Researcher: The target is carboxysome shell protein CsoS1 from Prochlorococcus marinus: MASETMGIALGMIETRGLVPAIEAADAMTKAAEVRLIGREFVGGGYVTVLVRGETGAVNAAVRAGADACERVGDGLVAAHIIARPHREVEPALGNGNFLGQKD

The starting antibody Fv, numbered sequentially along each chain, is: VH: EVQLQESGPSLVKPSQTLSLTCSVTGDSVANGQWSWIRKFPGNKLEYMGYIMLFGITEYHPSLKSRISITRDTSKNQYYLQLNSVTTEDTATYYCARNPMEYWGQGTSVTVSS VL: DIVLTQSPATLSVTPGDSVSLSCRASQSADFFLHWYQQKSHESPRLLIKYARRSVSGIPSRFSGSGSGTDFTLSINSVETEDFGMYFCQQSYSDTFTFGGGTKLEIK

The two are predicted to dock like this:
């Protein structure tokens, strides 16, 4: 049974601007079986794109997203992966439940 | 331009708690990844940990039992607390924004009686 | 933890020489590897991010290459201002780590 279970890894890409964030989000979701869980606007025009999935999928997604947003100006600010977020963090990420809690 | 500045005591006695403040301008500490790093005598760097979106923190395993990184978004500051210090915690402490393009000037902390 | 081993520990060169500094990771850091310069009594300065990507304000004589476990910082035609410590740092694992550093000094 393939990948119908939502993974527990968290992937993040912070971009300089909204357009690079859209490019990153598009590339991440096309590259691997990850779920886009949010987009956070930060001060100074920075945007953070968040995905969840199994560790391998999140790694592939983050690599693809970083490559994609880098090509949009100097769009890549940071990329990061948390393989197993601490359970105390899960409520802030949408109640820690990966099976459709988002939306 | 993002600017960071460390502040806190330069001398702490063994077994006490080291508390440092990083004051940030030009960006919000509510977002991004905000780090503490230290440089020991002998030019060795140690990444101590960070705080990021949603209050997510990660700490160096050797420090996990006695470190805390927190923030106050209303003051645009984030903090390092290191409990039960020893002379081996003597170092220059830096705050930085990841990827560490922006660094504070560093603050020298000595742990001694 | 991903252990980063930098070599050589010290590199003595004459201004105008071109040099390469090595950083090897105990396990893959993919492309999450960054290079810093630190001079005496200064904060570190980011030179290269994500293995090979340029940083605004850094002279083009600095370049980075590699992925996975083997990374190189290259300095083409070293200038007198380049002498100091060089560190690599990875951000791939949950725990970020620094290499032990390479001292670049005048011959």
């Amino acid at each position: 049974m393939a990948s119908e279970t939502m993974g527990i890894a968290l992937g993040m890409i912070e971009t300089r601007g909204l357009v690079p964030a859209i490019e990153a989000a598009d590339a991440m979701t096309k590259a691997a079986e990850v779920r886009l869980i949010g987009r956070e606007f930060v001060g100074g025009g920075y945007v953070t794109v968040l995905v969840r999935g199994e560790t391998g999928a999140v790694n592939a997604a983050v690599r693809a997203g970083a490559d994609a947003c880098e090509r949009v100006g100097d769009g890549l600010v940071a990329a990061h992966i948390i393989a197993r977020p601490h359970r105390e963090v899960e409520p802030a990420l949408g109640n820690g439940n990966f099976l459709g809690q988002k939306d | 331009e993002v600017q960071l500045q460390e502040s806190g005591p330069s001398l702490v006695k063994p077994s006490q708690t080291l508390s440092l403040t990083c004051s940030v301008t030009g960006d919000s500490v509510a977002n991004g990844q905000w780090s503490w790093i230290r440089k020991f005598p002998g030019n060795k760097l140690e990444y101590m940990g960070y705080i990021m979106l949603f209050g997510i923190t990660e700490y160096h395993p050797s420090l996990k039992s006695r470190i805390s990184i927190t923030r106050d978004t209303s003051k645009n500051q984030y903090y390092l607390q290191l409990n039960s210090v020893t002379t081996e915690d003597t170092a220059t402490y830096y705050c930085a924004r990841n990827p560490m393009e922006y660094w504070g000037q560093g603050t020298s902390v000595t742990v001694s009686s | 933890d991903i252990v980063l081993t930098q070599s050589p520990a010290t590199l003595s060169v004459t201004p105008g020489d071109s040099v390469s500094l090595s950083c090897r990771a105990s396990q893959s850091a993919d492309f999450f590897l960054h290079w810093y310069q630190q001079k005496s009594h200064e904060s570190p300065r980011l030179l290269i991010k994500y293995a090979r990507r340029s940083v605004s304000g850094i002279p083009s004589r600095f370049s980075g290459s590699g992925s996975g476990t083997d990374f190189t910082l290259s300095i083409n035609s070293v200038e007198t201002e380049d002498f100091g410590m060089y560190f690599c740092q990875q951000s791939y694992s949950d725990t970020f780590t620094f290499g032990g550093g390479t001292k670049l000094e005048i011959k």

Modeller: Each effect reflects how a prediction model rates the interface, so structures and outcomes alike are computed, not measured.

Researcher: What does VL Arg52Tyr do in CDR-L2?

Modeller: Predicted affinity rises, and the mutation enters the running best. The arginine only grazes target Asp67, while the tyrosine grazes both Asp67 and Glu70 on the same helix. Such faint contacts do not explain the gain.

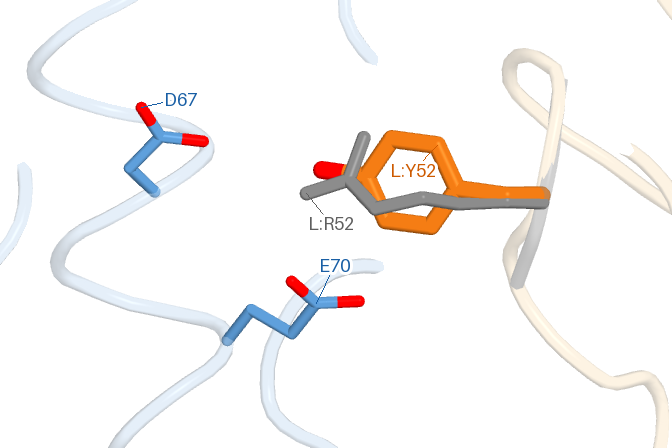
VL Arg52Tyr beside target Asp67 and Glu70, with the old side chain gray, the new one orange and target residues blue. These views use one predicted model apiece and draw its polar contacts as dashes; the text follows the consensus of the predictions, so the two can differ.

Researcher: And VL Phe31Leu, in CDR-L1?

Modeller: Predicted affinity falls sharply, so Phe31 stays. Its ring lies against target Arg63 and Ala66, whereas the leucine variant cannot be placed reliably. A flat aromatic face may suit the arginine better than a branched side chain does, but that is an inference from the old contacts alone.

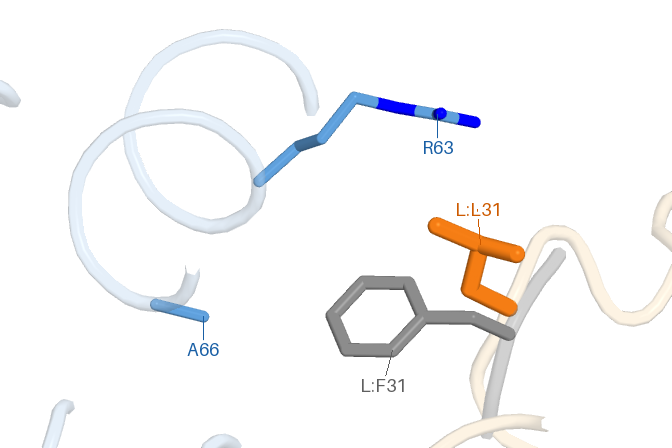
VL Phe31Leu with target Arg63 and Ala66.

Researcher: What about its neighbour, with VL Phe32Tyr?

Modeller: There is a large decrease in predicted affinity, and the mutation is dropped. Phenylalanine rests on target Ala79 and Ile81. Tyrosine keeps those contacts and reaches Val62, while VL Tyr50 gains contact with target Leu76. The added hydroxyl may be costly to bury among nonpolar side chains, despite the extra contact.

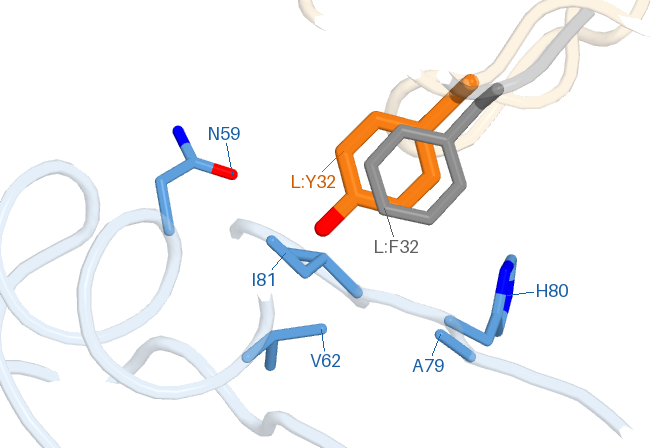
VL Phe32Tyr among target Val62, Ala79, His80 and Ile81.

Researcher: How does VL Tyr92Leu fare in CDR-L3?

Modeller: Predicted affinity is about level, and the running best keeps tyrosine. Tyr92 lies against target Asn59 and hydrogen bonds to it; leucine merely brushes Asn59 and Ile81. Elsewhere, VH Asp27 settles against target Tyr46, and VH Gln33 loses its packing with target His80. The hydrogen bond seems dispensable here, although those shifts could mask its loss.

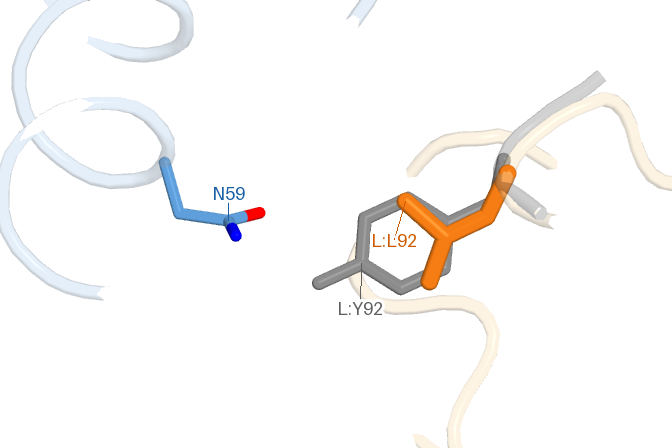
VL Tyr92Leu next to target Asn59.

Researcher: The next step combines VH Tyr50Phe and VL Phe32Ala. What happens?

Modeller: Predicted affinity falls steeply, and neither is kept. In the running best, VH Tyr50 in CDR-H2 touches and hydrogen bonds to target His80, and VL Phe32 covers target Ala79 and Ile81. The mutations remove the bonding hydroxyl and the covering ring, both directed at the same strand. The variant has no dependable modelled arrangement, and either loss or both could be responsible.

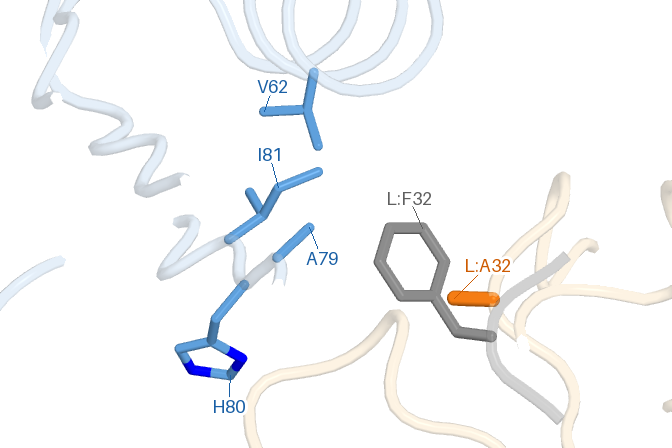
VL Phe32Ala with target Val62, Ala79, His80 and Ile81.

Researcher: What comes of VL Tyr92Trp?

Modeller: Predicted affinity decreases, so Tyr92 remains. Tryptophan trades target Asn59 for Ile81. VL Asp30 now hydrogen bonds to target Asn59, VH Asp27 meets target Tyr46, and VL Phe32 shifts from target Ala79 to His80. Meanwhile VH Ile56 loses target Ile82, and VL Phe31 loses target Ala66. Since leucine also gives up the hydrogen bond and is tolerated, the likelier problem is a bulky ring disturbing the surrounding fit.

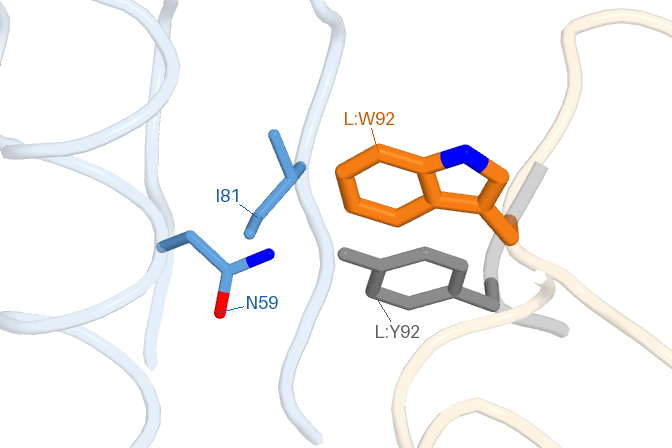
VL Tyr92Trp beside target Asn59 and Ile81.

Researcher: And VH Leu53Ala, in CDR-H2?

Modeller: Predicted affinity falls, and leucine is retained. It sits against target Glu40 and Thr48 on the sheet, where alanine makes no lasting contact. VH Phe54 also loses its packing with target Leu50, as does VL Tyr92 with target Asn59, though VH Met52 picks up target Ile82. Leucine probably both fills space and helps seat its loop.

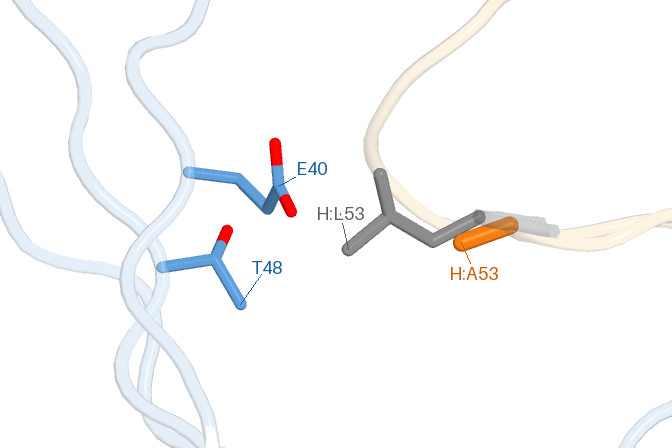
VH Leu53Ala with target Glu40 and Thr48.

Researcher: What do VL Asp30Pro and VL Ser91Asp do together?

Modeller: The pair decreases predicted affinity and is set aside. Asp30 in CDR-L1 forms a salt bridge with target Arg63, whereas proline leans on target Asn59. In CDR-L3, Ser91 hardly reaches target His80, and the aspartate makes a backbone hydrogen bond to it. The lost salt bridge, a stiffer loop or the new charge could each be at fault; this step cannot separate them.

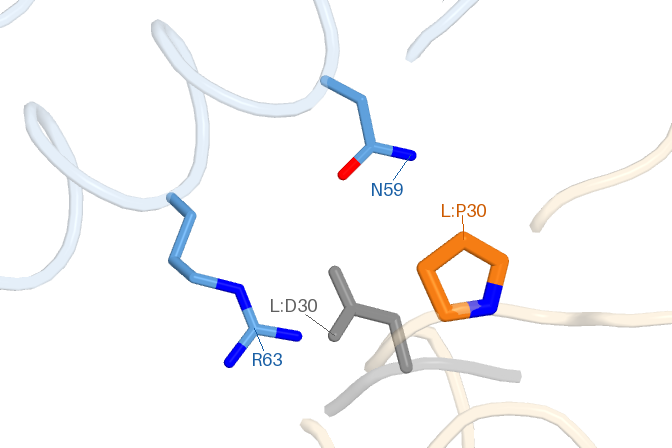
VL Asp30Pro near target Asn59 and Arg63.

Researcher: How about VL Ser56Arg, in CDR-L2?

Modeller: Predicted affinity increases, and Arg56 joins VL Tyr52 in the running best. Serine has no consistent contact with the target, but the longer arginine reaches Asp74 in a target loop and forms a salt bridge. It also approaches the positive charge of target Arg16, so the attraction apparently outweighs that repulsion.

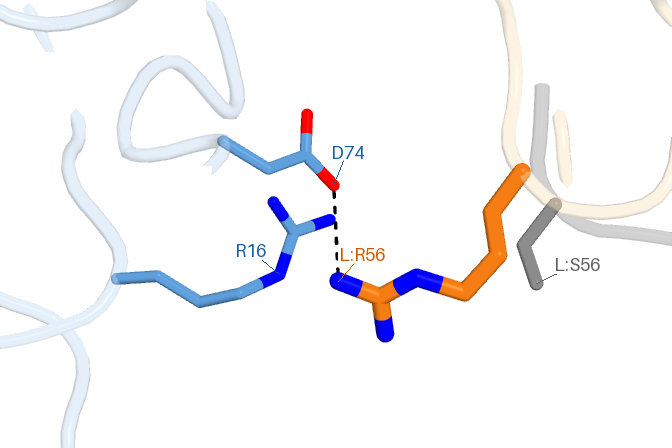
VL Ser56Arg with target Arg16 and Asp74.

Researcher: What follows from VH Asp27Leu with VH Pro99Ala?

Modeller: Predicted affinity rises, and both are carried forward. In CDR-H1, Asp27 only skims target Tyr46, while leucine packs against it, a natural match for an aromatic ring. In CDR-H3, alanine keeps the contact that proline has with target Ala78, and the adjacent VH Met100 now rests on target Val77. Removing proline may let the loop adjust, but neither mutation can be credited alone.

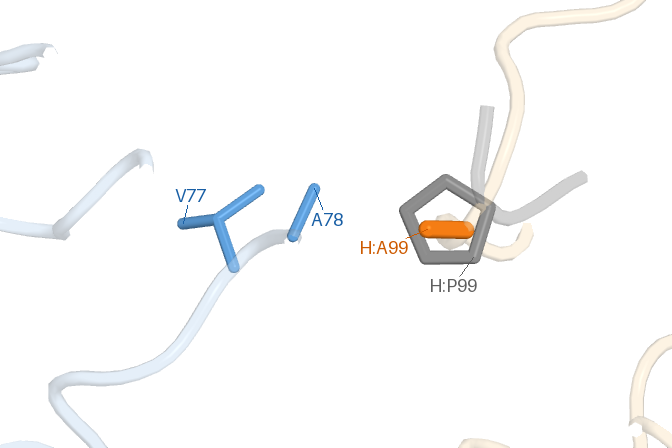
VH Pro99Ala beside target Val77 and Ala78.

Researcher: And VL Ser91Glu on its own?

Modeller: Predicted affinity decreases greatly, so serine stays. Serine lightly touches target His80, and glutamate does little more with Ala79 and His80, so the contacts leave the size of the effect unexplained. Perhaps a carboxylate loses access to water here without finding a partner. That would also fit the earlier pair containing VL Ser91Asp.

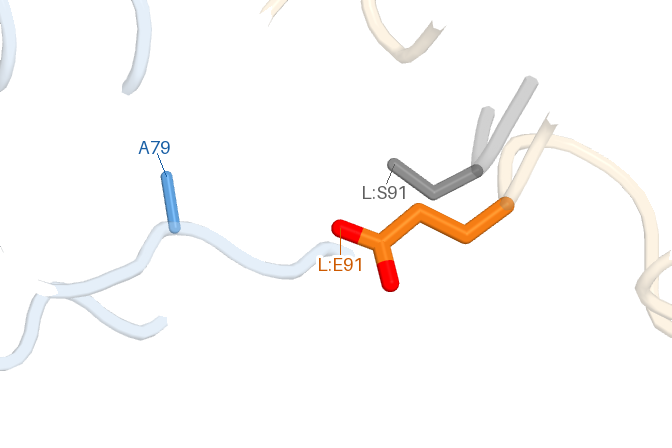
VL Ser91Glu next to target Ala79.

Researcher: What is the effect of VL Arg53Val plus VL Ser93Gly?

Modeller: Predicted affinity is essentially unchanged, and neither is adopted. Arg53 in CDR-L2 forms salt bridges with target Asp67 and Glu70 and lies along Ala66, Glu70 and Leu76. Valine retains only the packing with Glu70 and Leu76. Position 93 in CDR-L3 has no stable target contact either way.

Elsewhere, VL Phe31 gains target Ala66, VL Tyr50 gains target Leu76, and framework VL Lys49 nears the similarly charged target Arg16. The salt bridges may be worth little overall, as is common near solvent, or the other changes may compensate.

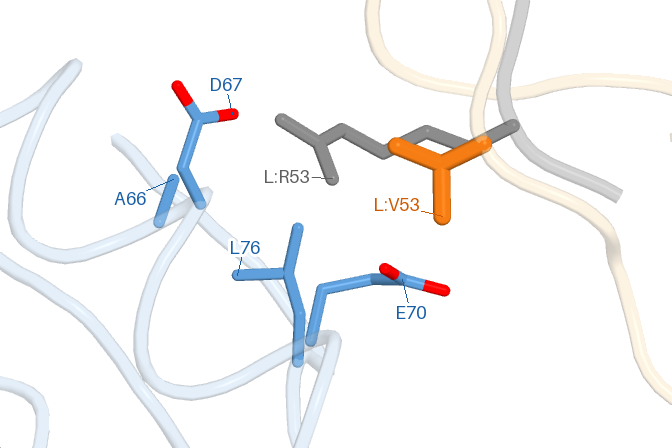
VL Arg53Val with target Ala66, Asp67, Glu70 and Leu76.

Researcher: How do VH Leu27Ile and VL Tyr50His fare?

Modeller: With this pair predicted affinity falls, leaving the running best as it is. Isoleucine keeps target Tyr46 and adds Val42. Histidine in CDR-L2 preserves the contact with target Ala78 and the hydrogen bond to the Ala79 backbone, but no longer packs against Ala79.

VL Tyr52 also loses a hydrogen bond that it makes to target Asp67 in the running best. VL Lys49 approaches target Arg16, and VH Asn31 gains a hydrogen bond to the backbone of target Phe41. The smaller ring may cover the strand less well, though the isoleucine could contribute too.

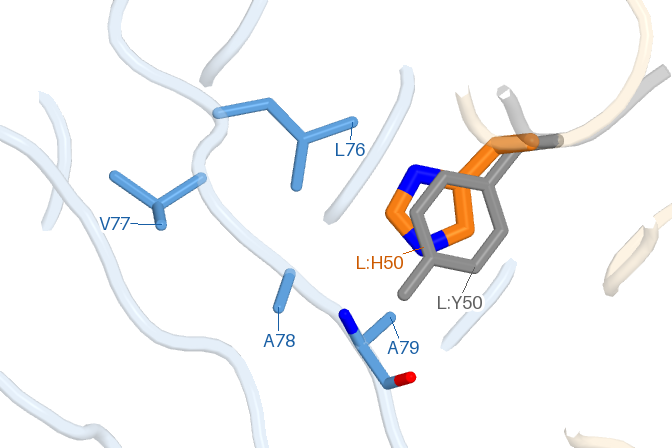
VL Tyr50His along target Leu76, Val77, Ala78 and Ala79.

Researcher: What about VH Asn31Ser, in CDR-H1?

Modeller: Predicted affinity holds roughly steady, and Asn31 is kept. Both side chains sit against target Val42, which suggests that this contact does not need the amide.

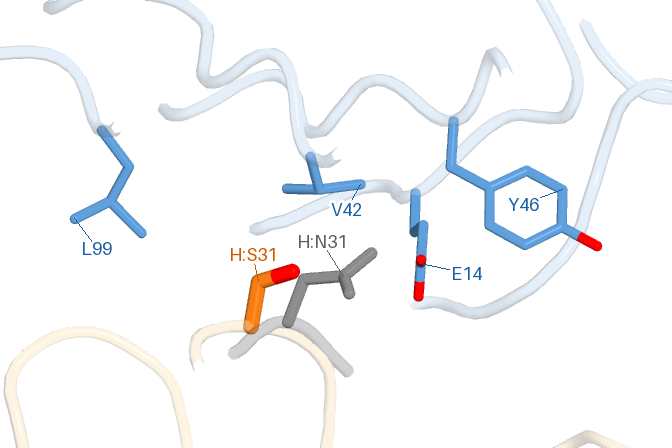
VH Asn31Ser with target Glu14, Val42, Tyr46 and Leu99.

Researcher: What does VL Phe32Ile do?

Modeller: Predicted affinity falls a long way, so phenylalanine remains. Isoleucine scarcely reaches target Ala79 and Ile81, which the ring packs against, and VH Phe54 loses target Leu50. Being hydrophobic is evidently not enough. Taken with the tyrosine result, this suggests a site that needs the shape of a ring without a polar tip.

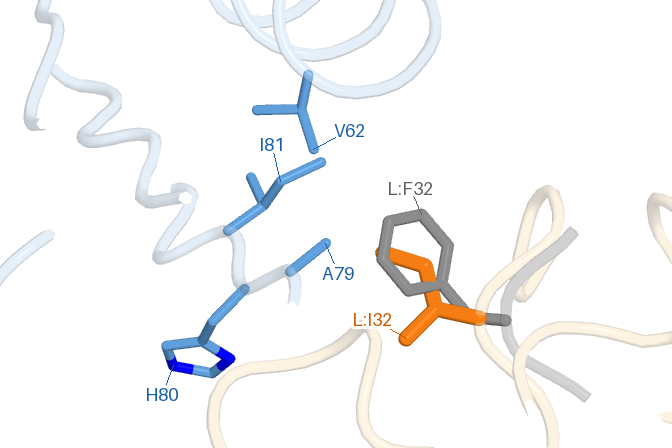
VL Phe32Ile among target Val62, Ala79, His80 and Ile81.

Researcher: And VL Thr95Asn, in CDR-L3?

Modeller: Predicted affinity hardly moves, and the mutation is not taken up. Neither threonine nor asparagine engages the target consistently, which fits a neutral exchange of polar side chains.

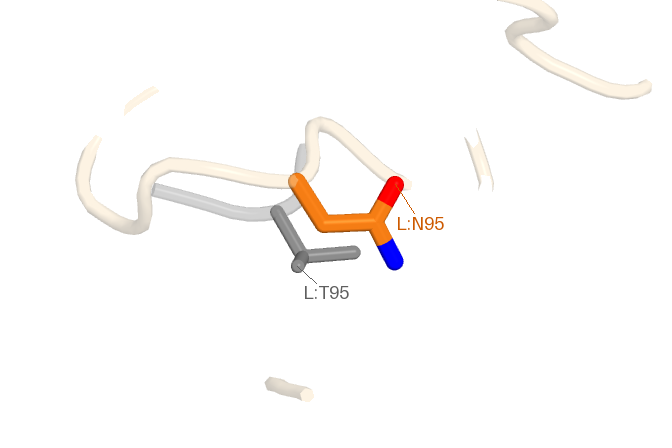
VL Thr95Asn, with no target residue close enough to be drawn.

Researcher: Which design is best overall?

Modeller: It carries VH Asp27Leu, VH Pro99Ala, VL Arg52Tyr and VL Ser56Arg. Its predicted affinity is far above that of the start, and its interface is modelled with moderate confidence. Its sequence is: VH: EVQLQESGPSLVKPSQTLSLTCSVTGLSVANGQWSWIRKFPGNKLEYMGYIMLFGITEYHPSLKSRISITRDTSKNQYYLQLNSVTTEDTATYYCARNAMEYWGQGTSVTVSS VL: DIVLTQSPATLSVTPGDSVSLSCRASQSADFFLHWYQQKSHESPRLLIKYAYRSVRGIPSRFSGSGSGTDFTLSINSVETEDFGMYFCQQSYSDTFTFGGGTKLEIK

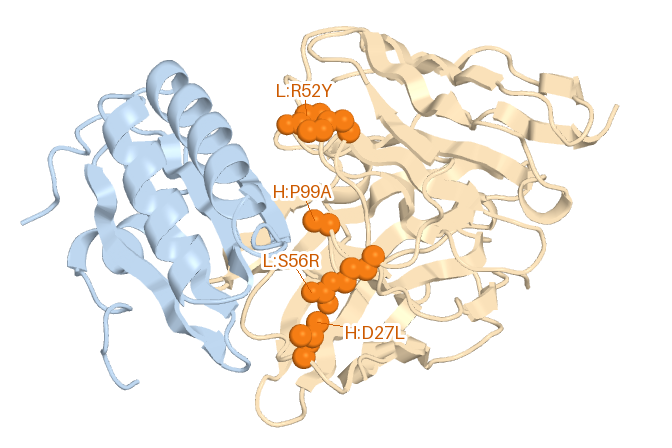
The whole final complex, with the target pale blue, the binder pale orange and side chains that differ from the start as orange spheres.

Researcher: So what does this target want from a binder?

Modeller: The predictions favor close coverage of the target strand from Val77 to Ile82. VL Phe32 on target Ala79 and Ile81 is the clearest requirement, with VL Tyr50 bonding to the strand's backbone. VH Gln33, VH Tyr50 and VL Phe96 surround target His80, though none is tested alone. Nonpolar bulk is favored at VH Leu53, whose neighbours Met52, Phe54 and Ile56 cover a hydrophobic patch. VH Leu27 and Ala99, by target Tyr46 and Ala78, are favored as a pair.

Along the target helix, the predictions prefer aromatic rings at VL Phe31, against Arg63, and VL Tyr52, near Asp67. The value of charge depends on the site: VL Arg56 reaching target Asp74 helps, and VL Asp30 facing target Arg63 may matter, while VL Arg53 appears replaceable in the pair tested.

They disfavor replacing either CDR-L1 phenylalanine with an aliphatic residue, adding a hydroxyl at VL 32, trimming VH Leu53, or putting tryptophan at VL 92. At VL 91, they favor small, neutral serine over an acidic side chain.